# Side-chain swaps in a nanobody modelled against DarP

The target is the dual-action ribosomal maturation protein DarP from Pseudomonadota: MQNNPENDHKQDDGPSKTQRKKDMHALQEIGEQLVELDQKKLIQFNLPEILIDAINLARPMNKHGARRRQMQYIGKLMRNIDVLPIQEKLDSWQQVSVHQTARLHQLERWRERLLSDEHALTEFAQKYPAADLQHLRLLIRNAQKEKAAEKPPKSFRLLFQELQVIITEV

The starting binder is a 112-residue nanobody (VHH): EVQLVESGGGLVQAGGSLRLSCVASGITSNFDSAAWYRQPPGNERDWVATILGSWTNYADSVKGRFTVSRDNAKNTLYLQMNSLEPEDTATYYCWDNKNRIWGQGTLVTVSS

This is the structural model for those sequences.
């Protein structure tokens, strides 16, 4: 085993050369995320003025070499600030977006199943026993009738809204 | 209000030099964070150079030929353009990044 993981257990005297390189890559990645933010989100971080200016000037750069030099400079500026609160906020925004997307997919899958599989409502009732099944049956039946008659999909949309209420309450 | 006025443009032979000036009024930034852009005839506005404090950056096409600088006492941003080529023909604009305003532009024409 030529791999030597204990090299990362350097004494508490300071970061190794390898650790400093990893830290710089992490700073540049944070900087790239900050450049992608709109101005309203960027100002929430209370960053030093020079860093805000560097980020704003990077946004219109589309030439690879010049943008890379700008991002390296942004990373250098970030060595002098505490980036942990910044990373935590960026991560929280990403997690909210992932959860919202997953929830929308879940609702769409249930609606599709309820409209196409006669056994889906029984399964839904077992997972969500507080659901108003009479109301759901009506919406399902009406949505199927609207599709067959090529009418505006009013009950199709109402079914999604009802599912959203039922699933959120759990 | 901050207003930006560029000057120093004109007609110059290829290989020549020009110095552009951008003077700000209603001063709040002294060009601590500023840039030069150019718009060739019939084309989009392209980034040319940036100044951030003492740090500068240049488009690859002008690096080594153009120099951005400022004079805080005169509240003026400069672009020294050397070894000019016909491809440098454009209307040049200054950008005050802190106040987020454009200058009115100055035309540079480089003839062969």
């Amino acid at each position: 085993m030529q791999n030597n993981p204990e090299n990362d257990h350097k004494q508490d005297d300071g970061p190794s050369k390898t650790q400093r390189k990893k830290d710089m890559h992490a700073l540049q990645e944070i900087g790239e995320q900050l450049v992608e933010l709109d101005q309203k989100k960027l100002i929430q971080f209370n960053l030093p003025e020079i860093l805000i200016d560097a980020i704003n000037l990077a946004r219109p750069m589309n030439k690879h070499g010049a943008r890379r030099r700008q991002m390296q400079y942004i990373g250098k500026l970030m060595r002098n600030i505490d980036v942990l609160p910044i990373q935590e906020k960026l991560d929280s925004w990403q997690q909210v977006s992932v959860h919202q997307t997953a929830r929308l997919h879940q609702l769409e899958r249930w609606r599709e199943r309820l409209l196409s599989d006669e056994h889906a409502l029984t399964e839904f009732a077992q997972k969500y026993p507080a659901a108003d099944l009479q109301h759901l049956r009506l919406l399902i039946r009406n949505a199927q009738k609207e599709k067959a008659a090529e009418k505006p999909p009013k009950s199709f949309r109402l079914l999604f809204q009802e599912l959203q209420v039922i699933i959120t309450e759990v | 209000e901050v207003q930006l006025v560029e000057s120093g443009g004109g007609l110059v032979q290829a290989g020549g030099s020009l110095r552009l000036s951008c003077v700000a009024s209603g001063i709040t930034s002294n060009f601590d964070s500023a840039a030069w852009y150019r718009q060739p005839p019939g084309n989009e506005r392209d980034w040319v150079a940036t100044i951030l404090g003492s740090w500068t950056n240049y488009a690859d096409s002008v690096k080594g030929r153009f120099t951005v600088s400022r004079d805080n006492a005169k509240n003026t941003l400069y672009l020294q353009m050397n070894s000019l080529e016909p491809e440098d023909t454009a209307t040049y604009y200054c950008w005050d990044n802190k106040n987020r305003i454009w200058g009115q532009g100055t035309l540079v024409t480089v003839s062969s």

The site on DarP is mostly helical. One stretch presents the acidic E49 and D53 alongside I50, A54, N56 and L57, a loop contributes P60, M61 and K63, and a second helical stretch carries G65, A66, R69, Q70 and Y73. Residues are numbered sequentially along each chain, not by an antibody scheme.

All structures and effects on binding described here are computed, not measured, and may be mistaken. Each step is compared with the parent sequence, meaning the best design up to that point.

## The CDR loops around target D53, L57 and R69

Step 1 makes the CDR2 swap N57W, which is predicted to be damaging. Binder N57 hydrogen-bonds to target R69 and to the backbone of target A66, whereas the tryptophan variant cannot be placed on DarP with confidence. A bulky indole probably cannot reproduce the bonds of the small amide. The swap is dropped.

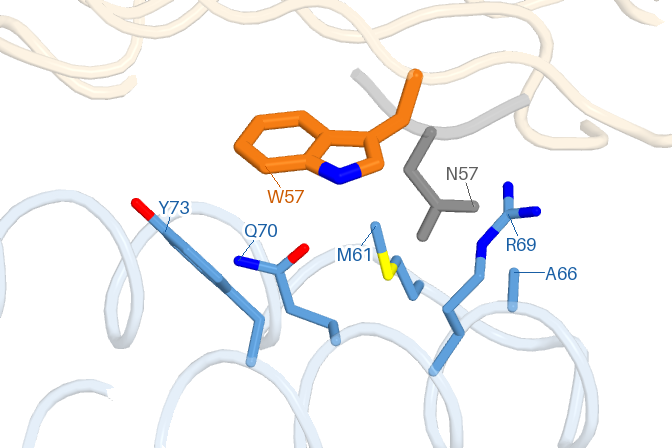
N57W near target M61, A66, R69, Q70 and Y73, with the old side chain in gray, the new one in orange and target residues in blue. Throughout, dashed lines are the polar contacts of just the one model drawn; some don't hold up in repeat predictions, and the text doesn't count them.

Step 2 combines A35I in CDR1 with G53A in CDR2, and the pair underperforms badly in silico. In the parent, binder A35 only grazes target L57, and binder G53 only grazes target I50. No reliable binding mode emerges once both are enlarged. Crowding is plausible, as is the loss of glycine's backbone freedom, but the two swaps cannot be separated. Neither is kept.

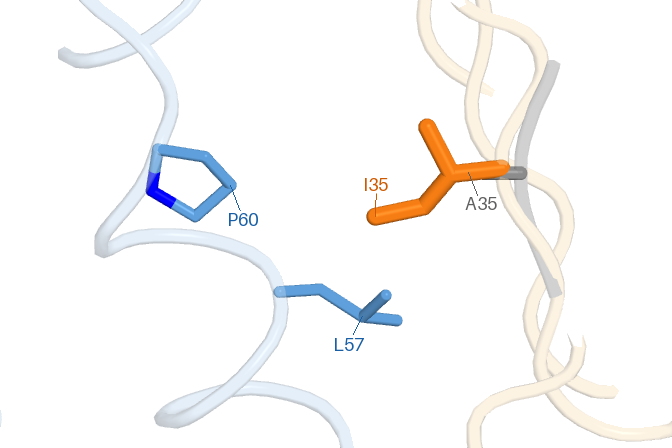
A35I beside target L57 and P60.

In step 3, L52N in CDR2 and N97D in CDR3 are together predicted to destabilize the complex severely. Binder L52 lies against target I50, D53, A54, L57 and Y73, while binder N97 hydrogen-bonds to the backbone of target D53 and rests on target L57. The variant's position on DarP is uncertain. One swap puts a polar amide on a largely hydrophobic patch, and the other replaces a hydrogen-bond donor with a negative charge beside an acid. Either could be responsible, and both are discarded.

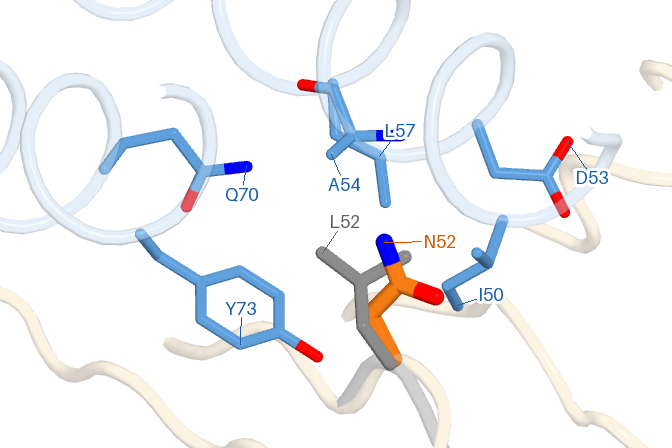
L52N, superimposed on the parent's pose, with target I50, D53, A54, L57, Q70 and Y73.

Step 4 introduces N97Y alone, which is predicted to be highly damaging. The asparagine's hold on the target D53 backbone and L57 gives way to a model with no dependable placement. A tyrosine ring is probably too large to sit so near the helix, and its hydroxyl lies far from where the amide was. N97 stays.

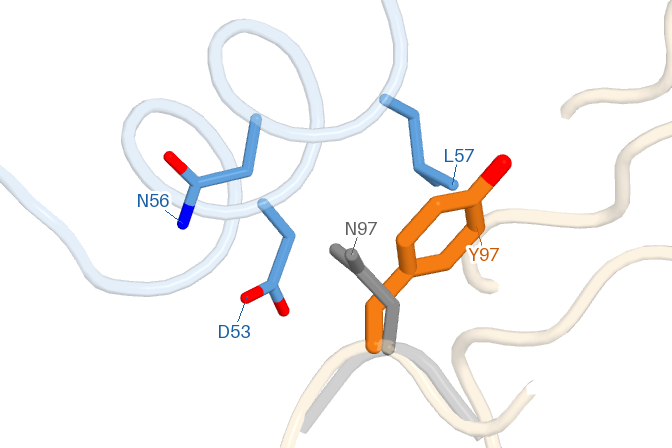
N97Y, overlaid on the parent's pose, with target D53, N56 and L57.

The CDR2 swap of step 5, T50S, outperforms the parent in silico. The binder's threonine touches target L57 and M61 lightly, and serine keeps both touches while adding a faint one with target Q70. Removing a methyl group may let neighboring residues settle more closely, although contacts this slight do not really explain the gain. S50 enters the parent sequence.

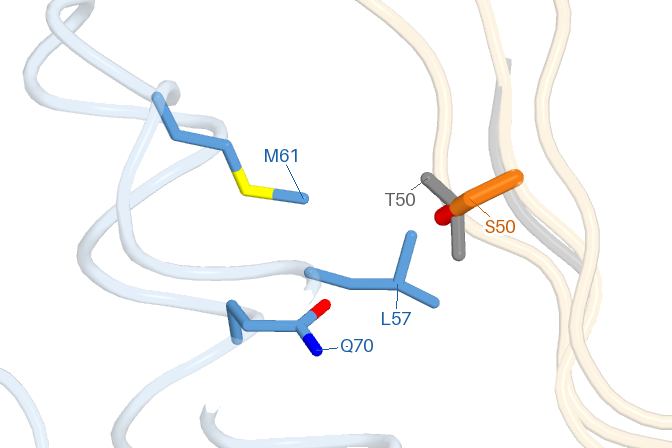
T50S among target L57, M61 and Q70.

Step 6 tests S33H in CDR1, and the swap is predicted to destabilize the complex markedly. Binder S33 sits directly against target D53, but with histidine there the modelling finds no convincing arrangement of the two proteins. The likely inference is that the gap fits a short side chain and cannot take a ring. Serine is retained.

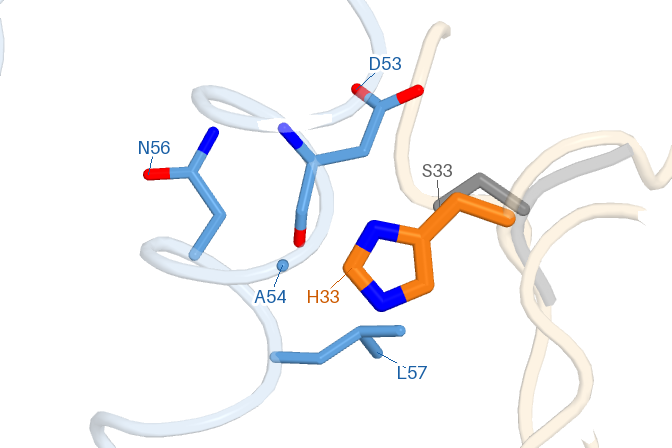
S33H, laid onto the parent's pose, with target D53, A54, N56 and L57.

## CDR3 and the acidic patch

Step 7 pairs the reversion S50T with K98E in CDR3, a combination that underperforms by a wide margin in silico. Binder S50 makes only light contacts with target L57, M61 and Q70, whereas binder K98 forms salt bridges with target E49 and D53. The variant has no trustworthy pose. Because the starting design docks with T50, suspicion falls mainly on the glutamate, which would face two like charges, though this step does not isolate it. The parent is unchanged.

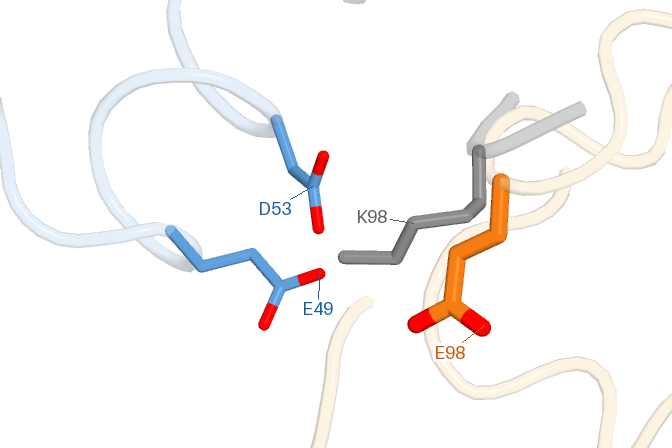
K98E opposite target E49 and D53.

R100M, the CDR3 swap in step 8, is predicted to be damaging. Binder R100 lies near the like-charged target R59, and methionine removes that pairing while only brushing target Q39 and N56. Elsewhere, binder N57 loses a hydrogen bond that it makes to target Q70 in the parent. That loss may outweigh any relief from repulsion, so an awkward-looking charge is not necessarily worth removing. R100 remains.

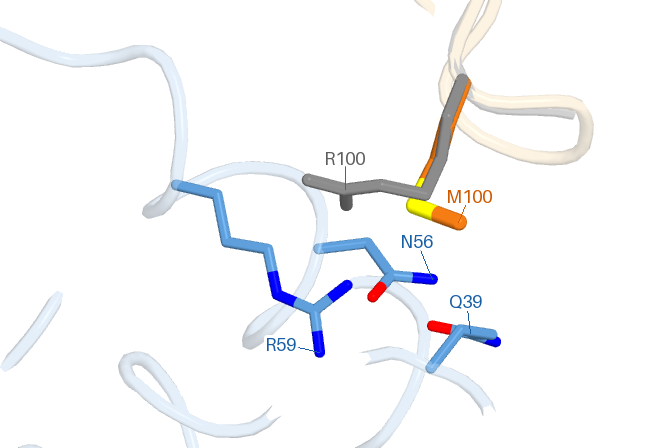
R100M near target Q39, N56 and R59, with the parent binder laid onto the variant's pose.

Step 9 applies N97H and R100Y, which together are predicted to be severely damaging. They replace the binder's amide at target D53 and L57 and its arginine near target R59, and the resulting complex is too uncertain for new contacts to be read. Trouble with a ring at position 97 would agree with step 4, but Y100 may contribute too. Both swaps are set aside.

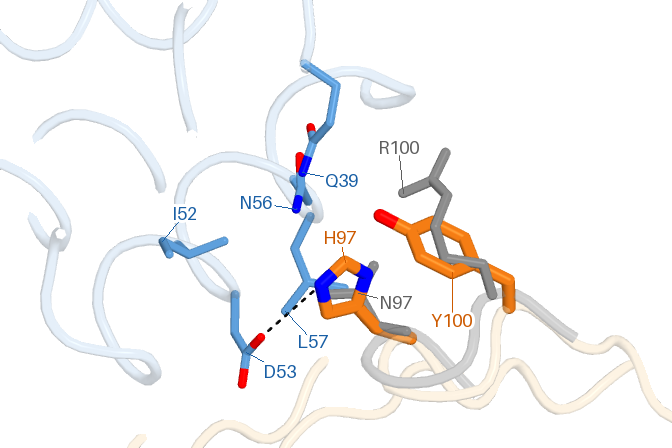
N97H and R100Y with target Q39, I52, D53, N56 and L57.

With K98N in step 10, the binder underperforms heavily in silico. A short, neutral asparagine cannot form the lysine's salt bridges to target E49 and D53, and no well-defined binding mode is found. This single swap suggests that the acidic patch needs a long, positively charged partner, since even an uncharged replacement fares poorly. It is not adopted.

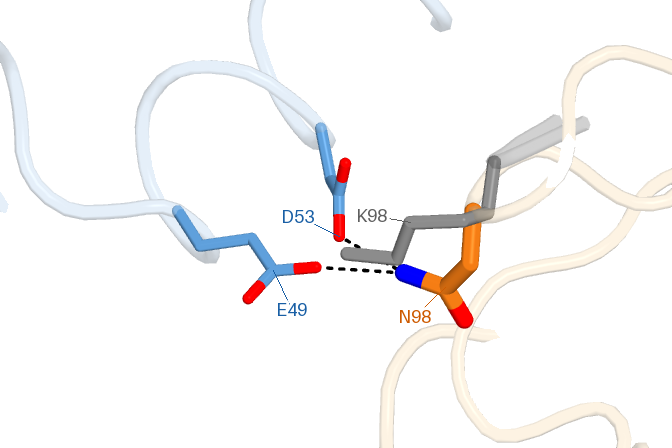
K98N beside target E49 and D53.

## CDR2 along the helix bearing R69 and Y73

Step 11 makes the swap W55F, which is predicted to stabilize the complex. Binder W55 leans on target R69, Q70 and Y73, and phenylalanine keeps only the latter two. In exchange, binder N57 gains packing against target A66, and the binder's framework K63 gains packing against target R69. The smaller ring may preserve the useful aromatic contact while letting nearby residues draw closer to the helix. F55 is carried forward.

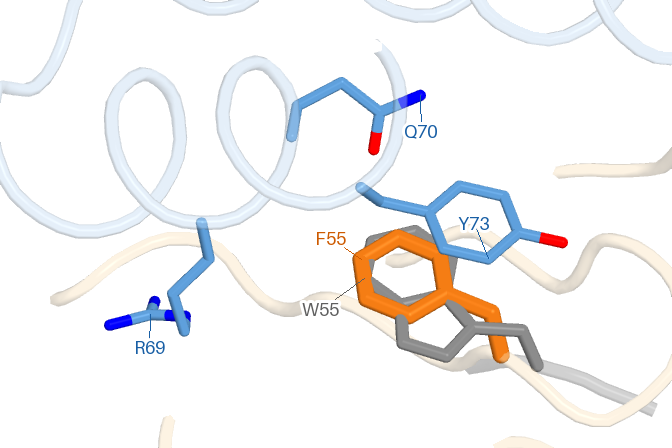
W55F against target R69, Q70 and Y73.

In step 12, N57L with R100Y is predicted to be strongly damaging. Binder N57 hydrogen-bonds to target R69, Q70 and the A66 backbone and also packs against A66, whereas leucine merely rests on R69 and Q70. Binder Y100 gains a hydrogen bond to target N56, which the arginine only skims, and binder K98 gains packing on target D53. However, three packing contacts disappear: binder S50 with target L57, binder F55 with target Q70, and binder K63 with target R69. Losing the amide's bonds is a plausible cause, consistent with step 1, but Y100 is never tested alone. Neither swap is retained.

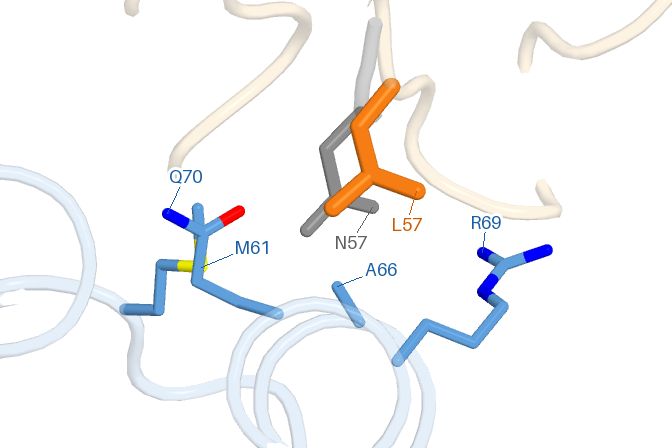
N57L near target M61, A66, R69 and Q70.

## CDR3 and CDR2 along the helix bearing D53 and L57

Step 13 brings in K98R and N99R, and the pair is predicted to be advantageous. Binder K98 forms salt bridges to both target E49 and D53, while R98 keeps the bridge to D53 and packs against both acids. Binder position 99 makes no persistent target contact before or after. The broad guanidinium group at 98 may suit this patch, and the added charge at 99 could help from a distance, so neither gets sole credit. Both join the parent sequence.

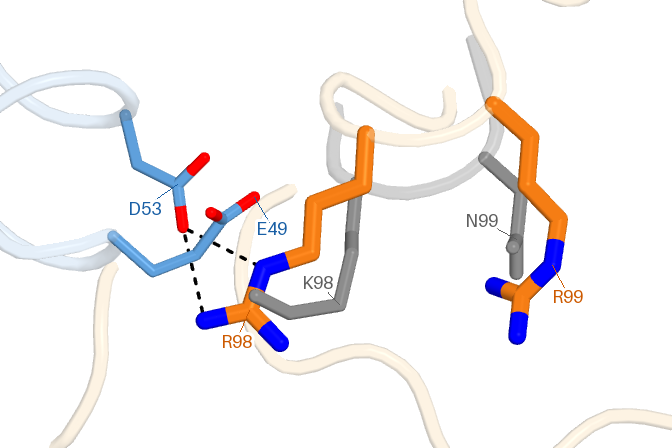
K98R and N99R with target E49 and D53.

N97S, in step 14, is predicted to destabilize the complex substantially. Binder S97 still touches target L57 and gains packing and a backbone hydrogen bond with target N56, but the bond to the target D53 backbone is gone. Binder D46 gains a salt bridge with target K63, and binder R100 meets target Q39. Meanwhile, binder N57 loses its packing on target M61 and its hydrogen bond to target Q70, and binder K63 no longer packs on target R69. These scattered changes suggest that the nanobody shifts without the asparagine's anchor, so small size alone does not suffice here. N97 is kept.

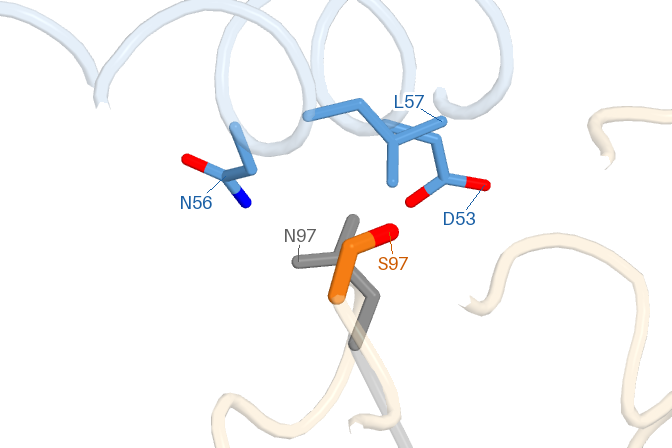
N97S beside target D53, N56 and L57.

Step 15 makes the swap S50R, which falls far short of the parent, underperforming sharply in silico. Binder S50 now nestles against target L57, and the arginine variant yields no credible docked structure. A long, charged side chain probably cannot fit in this hydrophobic spot, in keeping with the preference for serine over threonine. The swap is discarded.

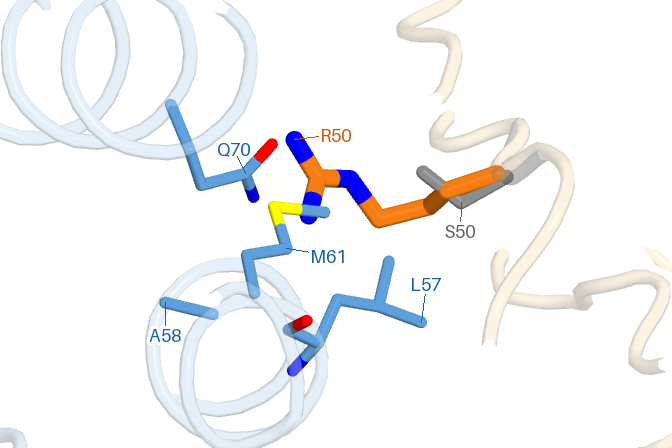
S50R, placed on the parent's pose, with target L57, A58, M61 and Q70.

## The interface as a whole

The best design carries T50S, W55F, K98R and N99R: EVQLVESGGGLVQAGGSLRLSCVASGITSNFDSAAWYRQPPGNERDWVASILGSFTNYADSVKGRFTVSRDNAKNTLYLQMNSLEPEDTATYYCWDNRRRIWGQGTLVTVSS

It greatly outperforms the starting design in silico, although its predicted interface is only moderately confident.

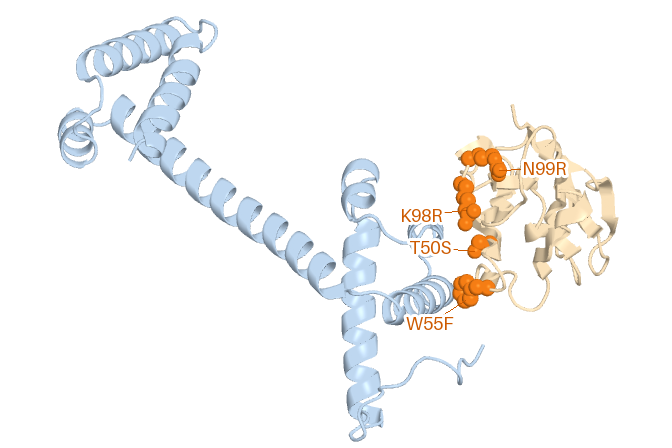
The whole final complex, with the target in pale blue, the binder in pale orange and side chains that differ from the start as orange spheres.

The predictions favor a binder that meets target E49 and D53 with a long positive side chain at position 98, flanked by N97 to bond with the target D53 backbone. At the other helix, they favor the amide of binder N57, which bonds to target A66, R69 and Q70, and phenylalanine over tryptophan at 55, against target Q70 and Y73. Between the helices, binder L52 covers the hydrophobic patch, while small serines at 33 and 50 fit against target D53 and L57, respectively.

Several modelled contacts are left unswapped: binder Y37 and W47 lie on the target loop around P60, and binder D60 and the Y58 backbone engage target R69. The predictions disfavor bulk at binder positions 33, 50 and 97, hydrophobic replacements for N57, and loss of the positive charge at 98. No variant that replaces R100 comes out ahead, and new contacts at the edge of the site do not appear to compensate for losing the central hydrogen bonds.